# Substitutions in a minibinder against a mycobacterial transposase

A phenylalanine set in a β-strand is the landmark of this site on an IS200/IS605 family transposase from Mycobacteroides abscessus. The starting design is a 63-residue minibinder with four strands.

Target sequence: MDVRTAGPVVYSLQVQLIFTLKHRRGVFTQELLDRCEQVIGAICRIYGSELREFHGSADHVRLVVHHPPTVAISRLANNIQVISARRLRQEFPEHNLWSPSYFAATCGEPLATMAEYVEQHRRQRPP

Starting binder sequence: EPVPVPANLQKFDGNGNLVASGDATITVDPEDDDTIFFKIEGDLYDVDNDDEFEFRAEFRDKR

The predicted pose of the binder on its target:
């Protein structure tokens, strides 16, 4: 596990959040996604957290966030959705981005590290 | 060859209430030096409707 050392706690926790675009709005543009990443990154920092990865698909975004154990995920996710939607509406006034529900995925390994782990295993094991 | 990783997947409503959960699989495939493919899929139990539904999302990560 890739652990960030901060404050009195030796490590940060990792969570993957998946937000769904409201059904009516179709797909994300790259311009909107770029602004989403900037805004959400700033929100994470305000809540003592760090946006490590941000990726869009046609109708979902995936966030990988490192956060201290004292940050409640539901509170972080809610603040990200509310504040980012309000902020982005100033630039994209017809967009009310998020479905109010969201998904959280957890696993024992960071996905970036898992990709390196897979590559290392392919090299070590003969075909 | 894709590597499946077991995961837990939870769905929350806008108030932070857990409304569905289940086991999921994250599939990671390092397609090339600069691209990693991710797929998240699982079957979730929807507590409010006493029903099960399938969730699937795919992402590509440029490194």
């Amino acid at each position: 596990m890739d652990v960030r050392t901060a404050g009195p706690v030796v490590y940060s926790l990792q969570v993957q959040l998946i937000f769904t675009l409201k059904h009516r709005r179709g797909v994300f543009t790259q311009e909107l996604l770029d602004r989403c990443e900037q805004v959400i990154g700033a929100i994470c920092r305000i809540y003592g957290s760090e946006l490590r990865e941000f990726h869009g698909s046609a109708d979902h975004v995936r966030l990988v966030v490192h956060h201290p154990p004292t940050v409640a995920i539901s509170r972080l996710a809610n603040n990200i959705q509310v504040i980012s939607a309000r902020r982005l509406r100033q630039e994209f006034p017809e967009h009310n981005l998020w479905s109010p529900s969201y998904f959280a995925a957890t696993c024992g390994e960071p996905l970036a590290t898992m990709a390196e782990y897979v590559e290392q295993h392919r090299r070590q094991r003969p075909p | 060859e894709p590597v499946p990783v077991p995961a837990n997947l939870q769905k929350f409503d806008g108030n932070g209430n857990l409304v569905a959960s289940g086991d999921a699989t994250i599939t990671v495939d390092p397609e090339d030096d600069d691209t990693i493919f991710f797929k998240i899929e699982g079957d979730l139990y929807d507590v409010d409707n006493d029903d099960e539904f399938e969730f699937r999302a795919e992402f590509r990560d440029k490194r």

All structures and outcomes here are model predictions, and none has been checked by experiment.

That phenylalanine is the target's Phe103, and the binder initially surrounds it with Leu9, Lys11, Leu44 and Phe55. The binder's first strand runs alongside the target strand, with Asn8, Gln10 and Phe12 forming backbone hydrogen bonds to Thr106, Ala104 and Tyr102, respectively. Its third and fourth strands reach the target's Ile18, His55, His60 and Arg62. Each variant is made from, and compared with, the best design so far, called the incumbent.

## 1. N8D

N8D leaves predicted binding essentially unchanged. Residue 8, in the binder's first strand, keeps its backbone hydrogen bond to the target's Thr106, a bond that needs no particular side chain. The binder's Ala7 gains contact with the target's Cys107 to no evident benefit, and the starting design remains the incumbent.

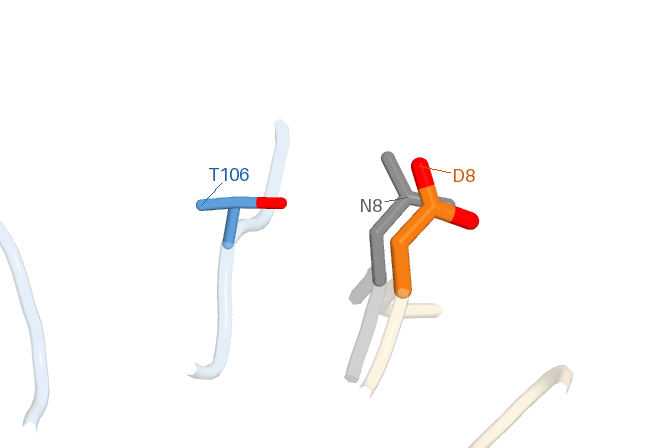
N8D beside the target's Thr106, with the old side chain in gray, the new one in orange and target residues in blue. In every panel, a dashed line is a polar contact in that particular model; the description keeps to bonds found in a majority of the models.

## 2. G22A

The G22A variant is predicted to bind worse and is dropped. Neither residue at this second-strand position makes steady contact with the target. The binder's Val28 and Pro30 newly reach the target's Val118 and Arg122, so the contacts do not explain the decline. The added methyl group may disturb the binder's own fold.

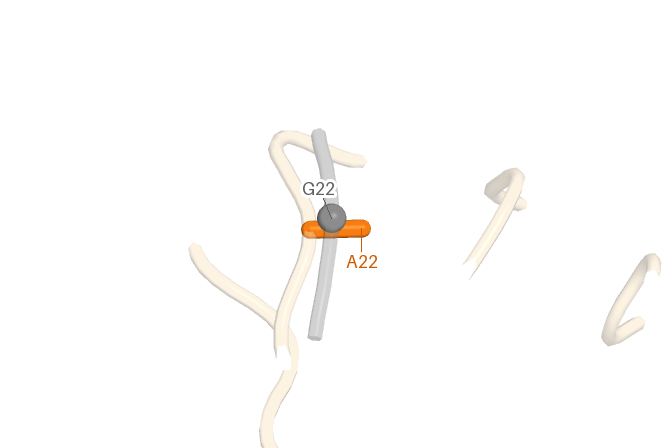
G22A, with no target residue close enough to be drawn.

## 3. L44I and D61N

Together, L44I and D61N worsen predicted binding, and neither is kept. In the third strand, Ile44 touches the target's Phe103 as leucine does. In the fourth, Asn61 removes a negative charge near the target's Glu53 but loses aspartate's hydrogen bond to His55, while still lying against that residue. The missing bond could be responsible, as could the altered branching at position 44.

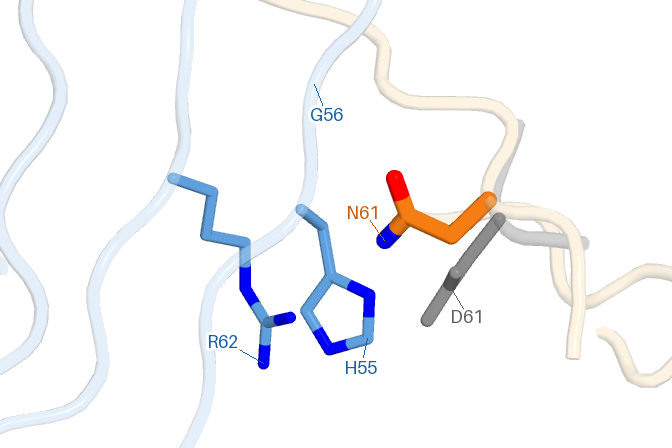
D61N near the target's His55, Gly56 and Arg62, with the old binder laid onto the new pose.

## 4. Q10E and K11R

With Q10E and K11R, the binder is predicted to bind worse, so the incumbent stands. Glu10 preserves the backbone bond to the target's Ala104. Arg11 keeps lysine's contact with Phe103 and adds both packing and a hydrogen bond with the target's Ser101. The contacts offer no reason for the loss, and show that an extra hydrogen bond need not improve a design.

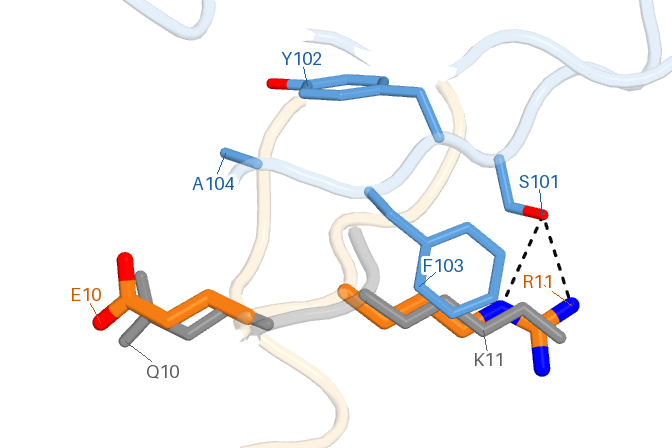
K11R and Q10E alongside the target's Ser101, Tyr102, Phe103 and Ala104.

## 5. K11L and F55W

Combining K11L with F55W gives a variant predicted to bind far worse, and it is discarded. In the incumbent, both residues touch the target's Phe103, and Phe55, in the fourth strand, also meets Ile18 and His60. The variant cannot be placed reliably on the target. Tryptophan may be too bulky for this space, although its effect cannot be separated from the loss of lysine.

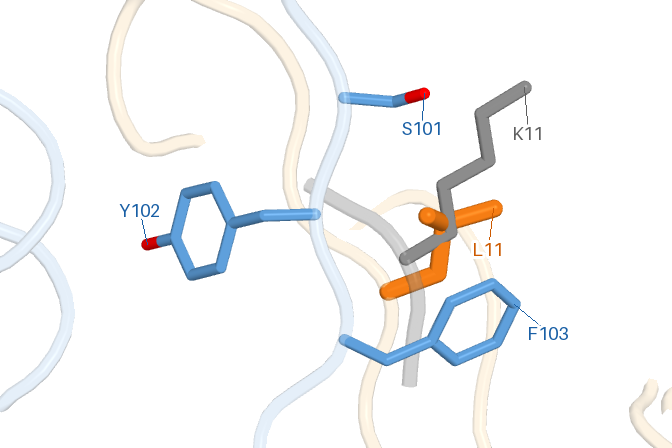
K11L near the target's Ser101, Tyr102 and Phe103.

## 6. P4Y

P4Y is predicted to bind better and becomes the incumbent. Neither proline nor tyrosine at this first-strand position contacts the target steadily, but the binder's Ala7 and Ile36 now meet the target's Cys107 and Val118. The benefit is probably indirect: replacing proline frees the backbone and restores an amide hydrogen, which may let the strand settle more favorably.

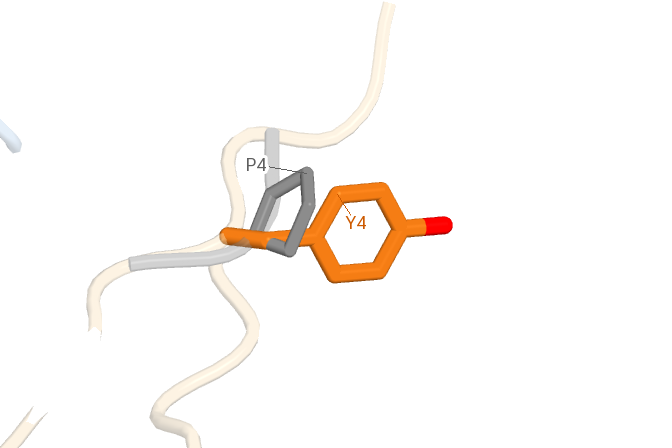
P4Y, with no target residue near enough to appear.

## 7. I26L and F55L

Predicted binding is worse after I26L and F55L, and the pair is rejected. Ile26, in the second strand, only grazes the target's Gln16 and Leu111, whereas leucine rests against Met114. Leu55 retains the target's Phe103 but no longer reaches Ile18, and the binder's Phe59 loses contact with Ser57. A plausible reading is that leucine cannot span the hydrophobic surface that the ring covers.

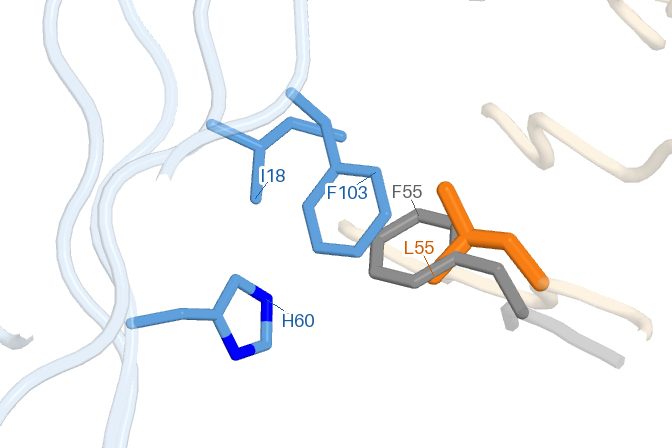
F55L among the target's Ile18, His60 and Phe103.

## 8. F12S and F53R

The variant carrying F12S and F53R is predicted to bind far worse and goes no further. Ser12 still touches the target's Tyr102 and keeps the backbone bond to it, while position 53, in the fourth strand, has no steady target contact before or after. The contacts therefore leave the result unexplained. Serine covers much less of a tyrosine ring, and exchanging two aromatic residues for polar ones may also weaken the binder's fold.

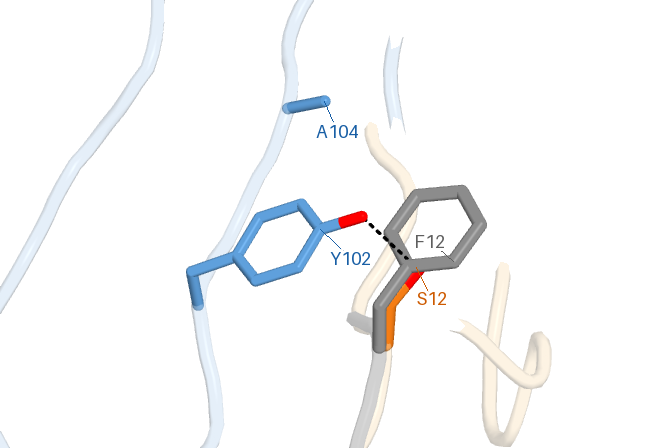
F12S next to the target's Tyr102 and Ala104.

## 9. D61Q

D61Q is predicted to bind about as well as the incumbent, which stays. Glutamine, like aspartate, lies against the target's His55 and hydrogen-bonds to it. The negative charge thus appears dispensable. Its extra length may let glutamine make the bond that asparagine misses in variant 3.

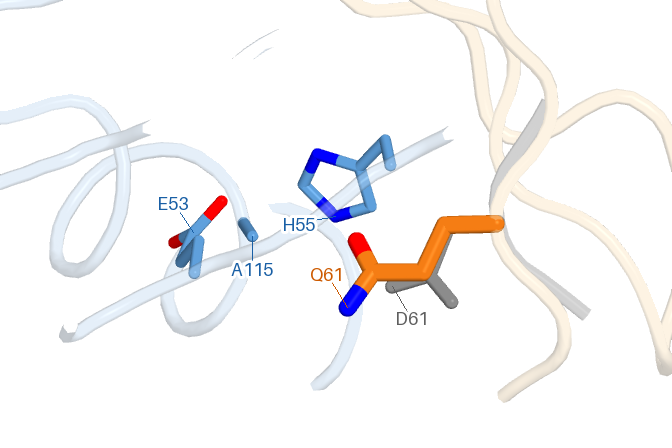
D61Q with the target's Glu53, His55 and Ala115.

## 10. N8A

N8A makes no appreciable difference to predicted binding and is not adopted. Ala8 holds the same backbone bond to the target's Thr106 as asparagine. As with aspartate earlier, this suggests that the position contributes mainly through its backbone.

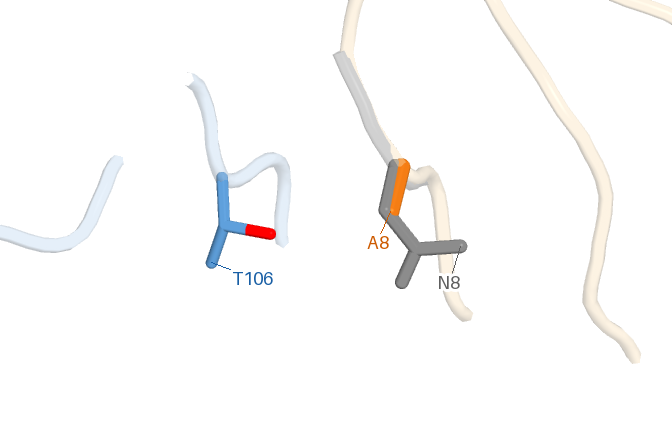
N8A beside the target's Thr106.

## 11. Q10E and F38I

Paired with F38I, Q10E yields a variant predicted to bind better, and both substitutions enter the incumbent. Glu10 maintains the backbone bond to the target's Ala104. In the third strand, Phe38 lies against the target's Arg62, and isoleucine touches both Arg62 and His55. Its compact, β-branched side chain suits a strand and may fit this surface better. Q10E also occurs in the poorer variant 4, but neither substitution is tried alone, so the credit stays shared.

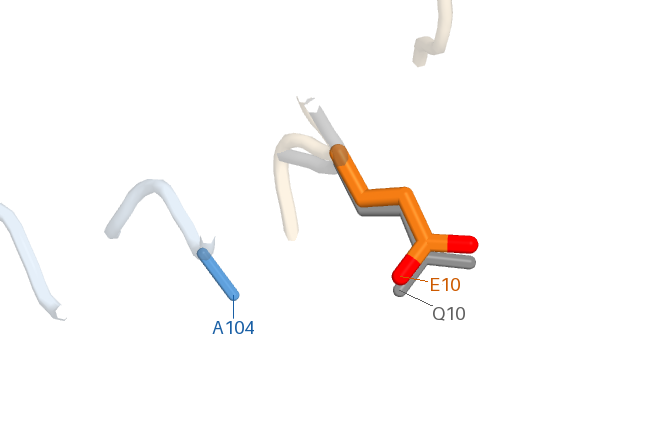
Q10E beside the target's Ala104.

## 12. D33K and I40E

D33K with I40E is predicted to bind far worse, and the model finds no dependable arrangement for the complex. In the incumbent, which is retained, the loop residue Asp33 touches the target's Arg125, and Ile40, in the third strand, rests on Ile18. Lysine would bring like charges together, while glutamate would press a charge against a hydrophobic side chain. Either could account for the loss.

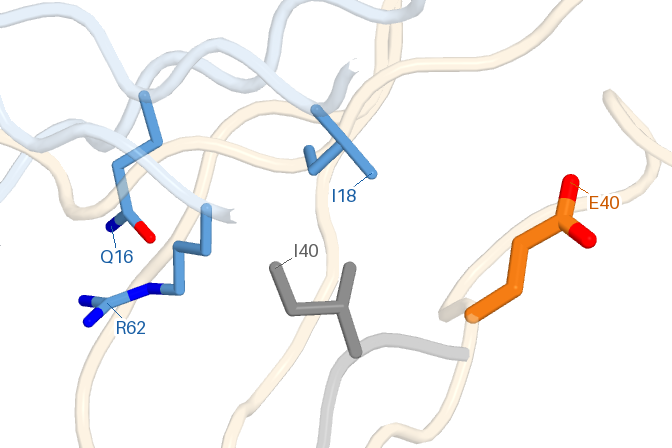
I40E near the target's Gln16, Ile18 and Arg62, with the variant laid onto the earlier design's pose.

## 13. A57V

Predicted binding holds level with A57V, so alanine stays. Both side chains at this fourth-strand position contact the target's His60, suggesting room for a little more bulk but no reward for it. Elsewhere, a backbone hydrogen bond between the binder's Glu1 and the target's Tyr117 disappears without apparent cost.

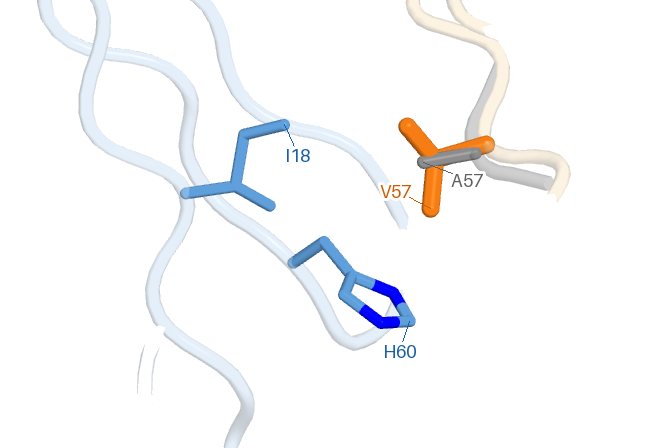
A57V near the target's Ile18 and His60.

## 14. F55I

On its own, F55I is predicted to bind worse and is set aside. The incumbent's Phe55 touches the target's His60 and Phe103, whereas isoleucine reaches only Phe103. The binder's Phe59 again loses the target's Ser57, as it does in the F55L variant. This single substitution indicates that hydrophobicity is not enough at position 55, where the ring's shape and reach seem to matter.

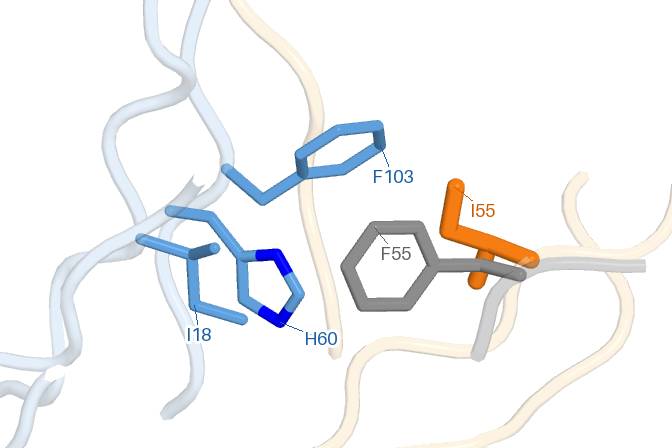
F55I among the target's Ile18, His60 and Phe103.

## 15. E1S and D50G

The combination of E1S and D50G is predicted to bind better and takes over as the incumbent. At the binder's N-terminus, Ser1 gives up the backbone bond that Glu1 makes to the target's Tyr117. Position 50, in the fourth strand, makes no steady target contact as either residue. The contacts do not account for the gain, though removing two negative charges from an acidic binder, or relaxing its backbone with glycine, might help.

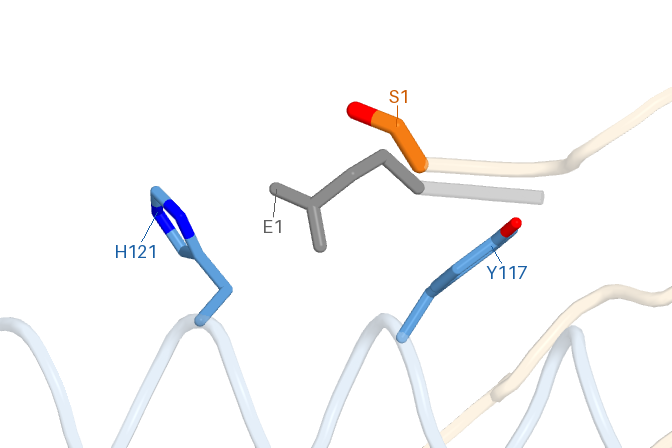
E1S near the target's Tyr117 and His121.

## 16. N8Q and E10R

N8Q and E10R together leave predicted binding about where it was, and neither is carried forward. The backbone bonds to the target's Thr106 and Ala104 persist, and Arg10 adds a hydrogen bond to Thr106. That a charge reversal is tolerated suggests position 10 has no strict need for an acid.

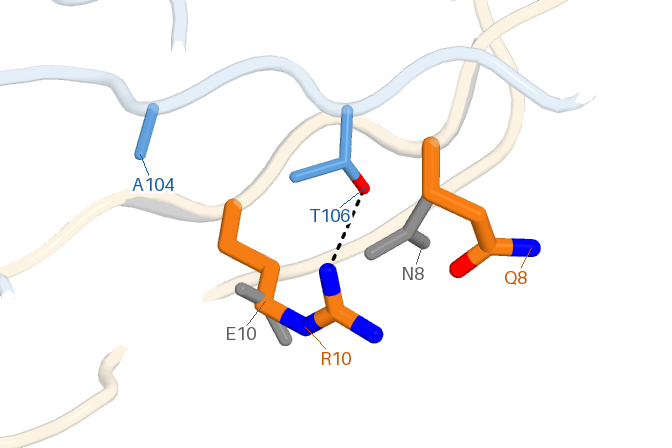
E10R and N8Q alongside the target's Ala104 and Thr106.

## 17. I26N and E58M

A variant with I26N and E58M is predicted to bind far worse and is abandoned. In the incumbent, Ile26 only brushes the target's Gln16 and Cys107, and Glu58, in the fourth strand, is just within reach of Ser57. Such light contacts hardly explain why no credible complex emerges. Ile26 may support the binder's fold in a way that polar asparagine cannot, but E58M could also contribute.

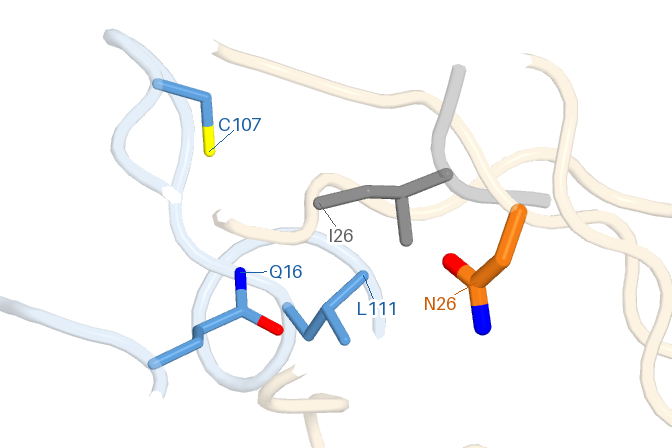
I26N near the target's Gln16, Cys107 and Leu111, with the variant laid onto the earlier design's pose.

## 18. V5I

V5I is predicted to bind neither better nor worse, and valine is retained. Both β-branched residues at this first-strand position lie against the target's Cys107 and Met114, so the extra carbon seems to add little. The binder's Phe55 also picks up contact with the target's His60, without changing the outcome.

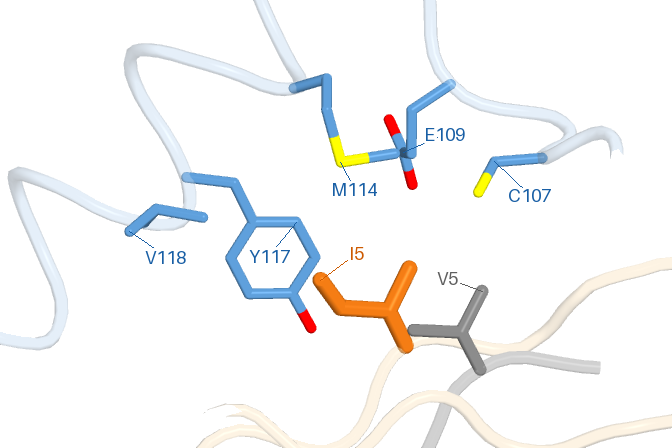
V5I with the target's Cys107, Glu109, Met114, Tyr117 and Val118.

## 19. L9M and F55Q

With L9M and F55Q, predicted binding becomes worse, and the incumbent is kept. Both new residues still touch the target's Phe103, but Met9 loses Ala105 and Gln55 loses Ile18. The binder's Ile36 gains contact with the target's His121. Thinner hydrophobic packing around Phe103 is a likely cause, in line with the other smaller replacements for Phe55, although the two substitutions are not separated.

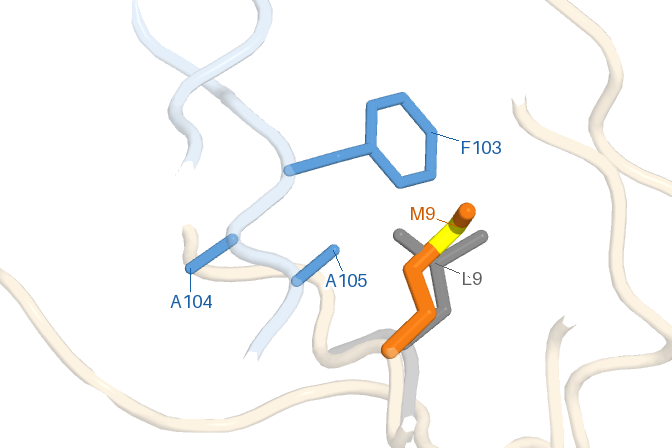
L9M against the target's Phe103, Ala104 and Ala105.

## The best design and what the target favors

The best design is variant 15, which carries E1S, P4Y, Q10E, F38I and D50G. It is predicted to bind far better than the starting design, and its modelled interface is confident.

Final binder sequence: SPVYVPANLEKFDGNGNLVASGDATITVDPEDDDTIFIKIEGDLYDVDNGDEFEFRAEFRDKR

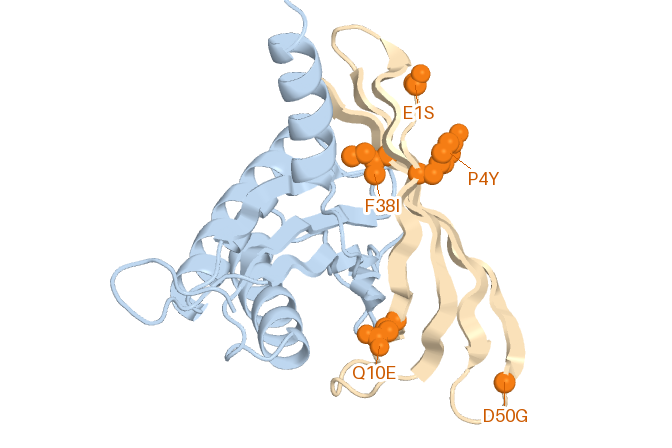
The final complex, with the target in pale blue, the binder in pale orange and side chains that differ from the start as orange spheres.

The predictions favor a binder that pairs a strand with the target's Tyr102, Ala104 and Thr106 through the backbones of residues 12, 10 and 8. Positions 8 and 10 accept varied side chains. Position 12 is best left aromatic, although the evidence comes from a double substitution.

Beside this pairing, the favored design encloses the target's Phe103 with Leu9, Lys11, Leu44 and Phe55, and covers Ile18 with Ile40 and Phe55. Phenylalanine is the clear preference at 55, since every variant replacing it is predicted to bind worse. Valine or isoleucine at 5 suits the target's Cys107 and Met114, and alanine or valine at 57 suits His60. Ile38 meets the target's Arg62, and Phe59 spreads over His55 to Ser57 and His60 to Arg62. Position 61 appears to want a hydrogen-bond partner for His55, charged or not.

The predictions caution against a charge facing the target's Ile18, against polar replacements for the binder's Ile26 or Phe53, and against lysine near the target's Arg125, though each of these comes from a paired substitution. Positions without steady target contact also matter: glycine is favored over alanine at 22, and tyrosine over proline at 4.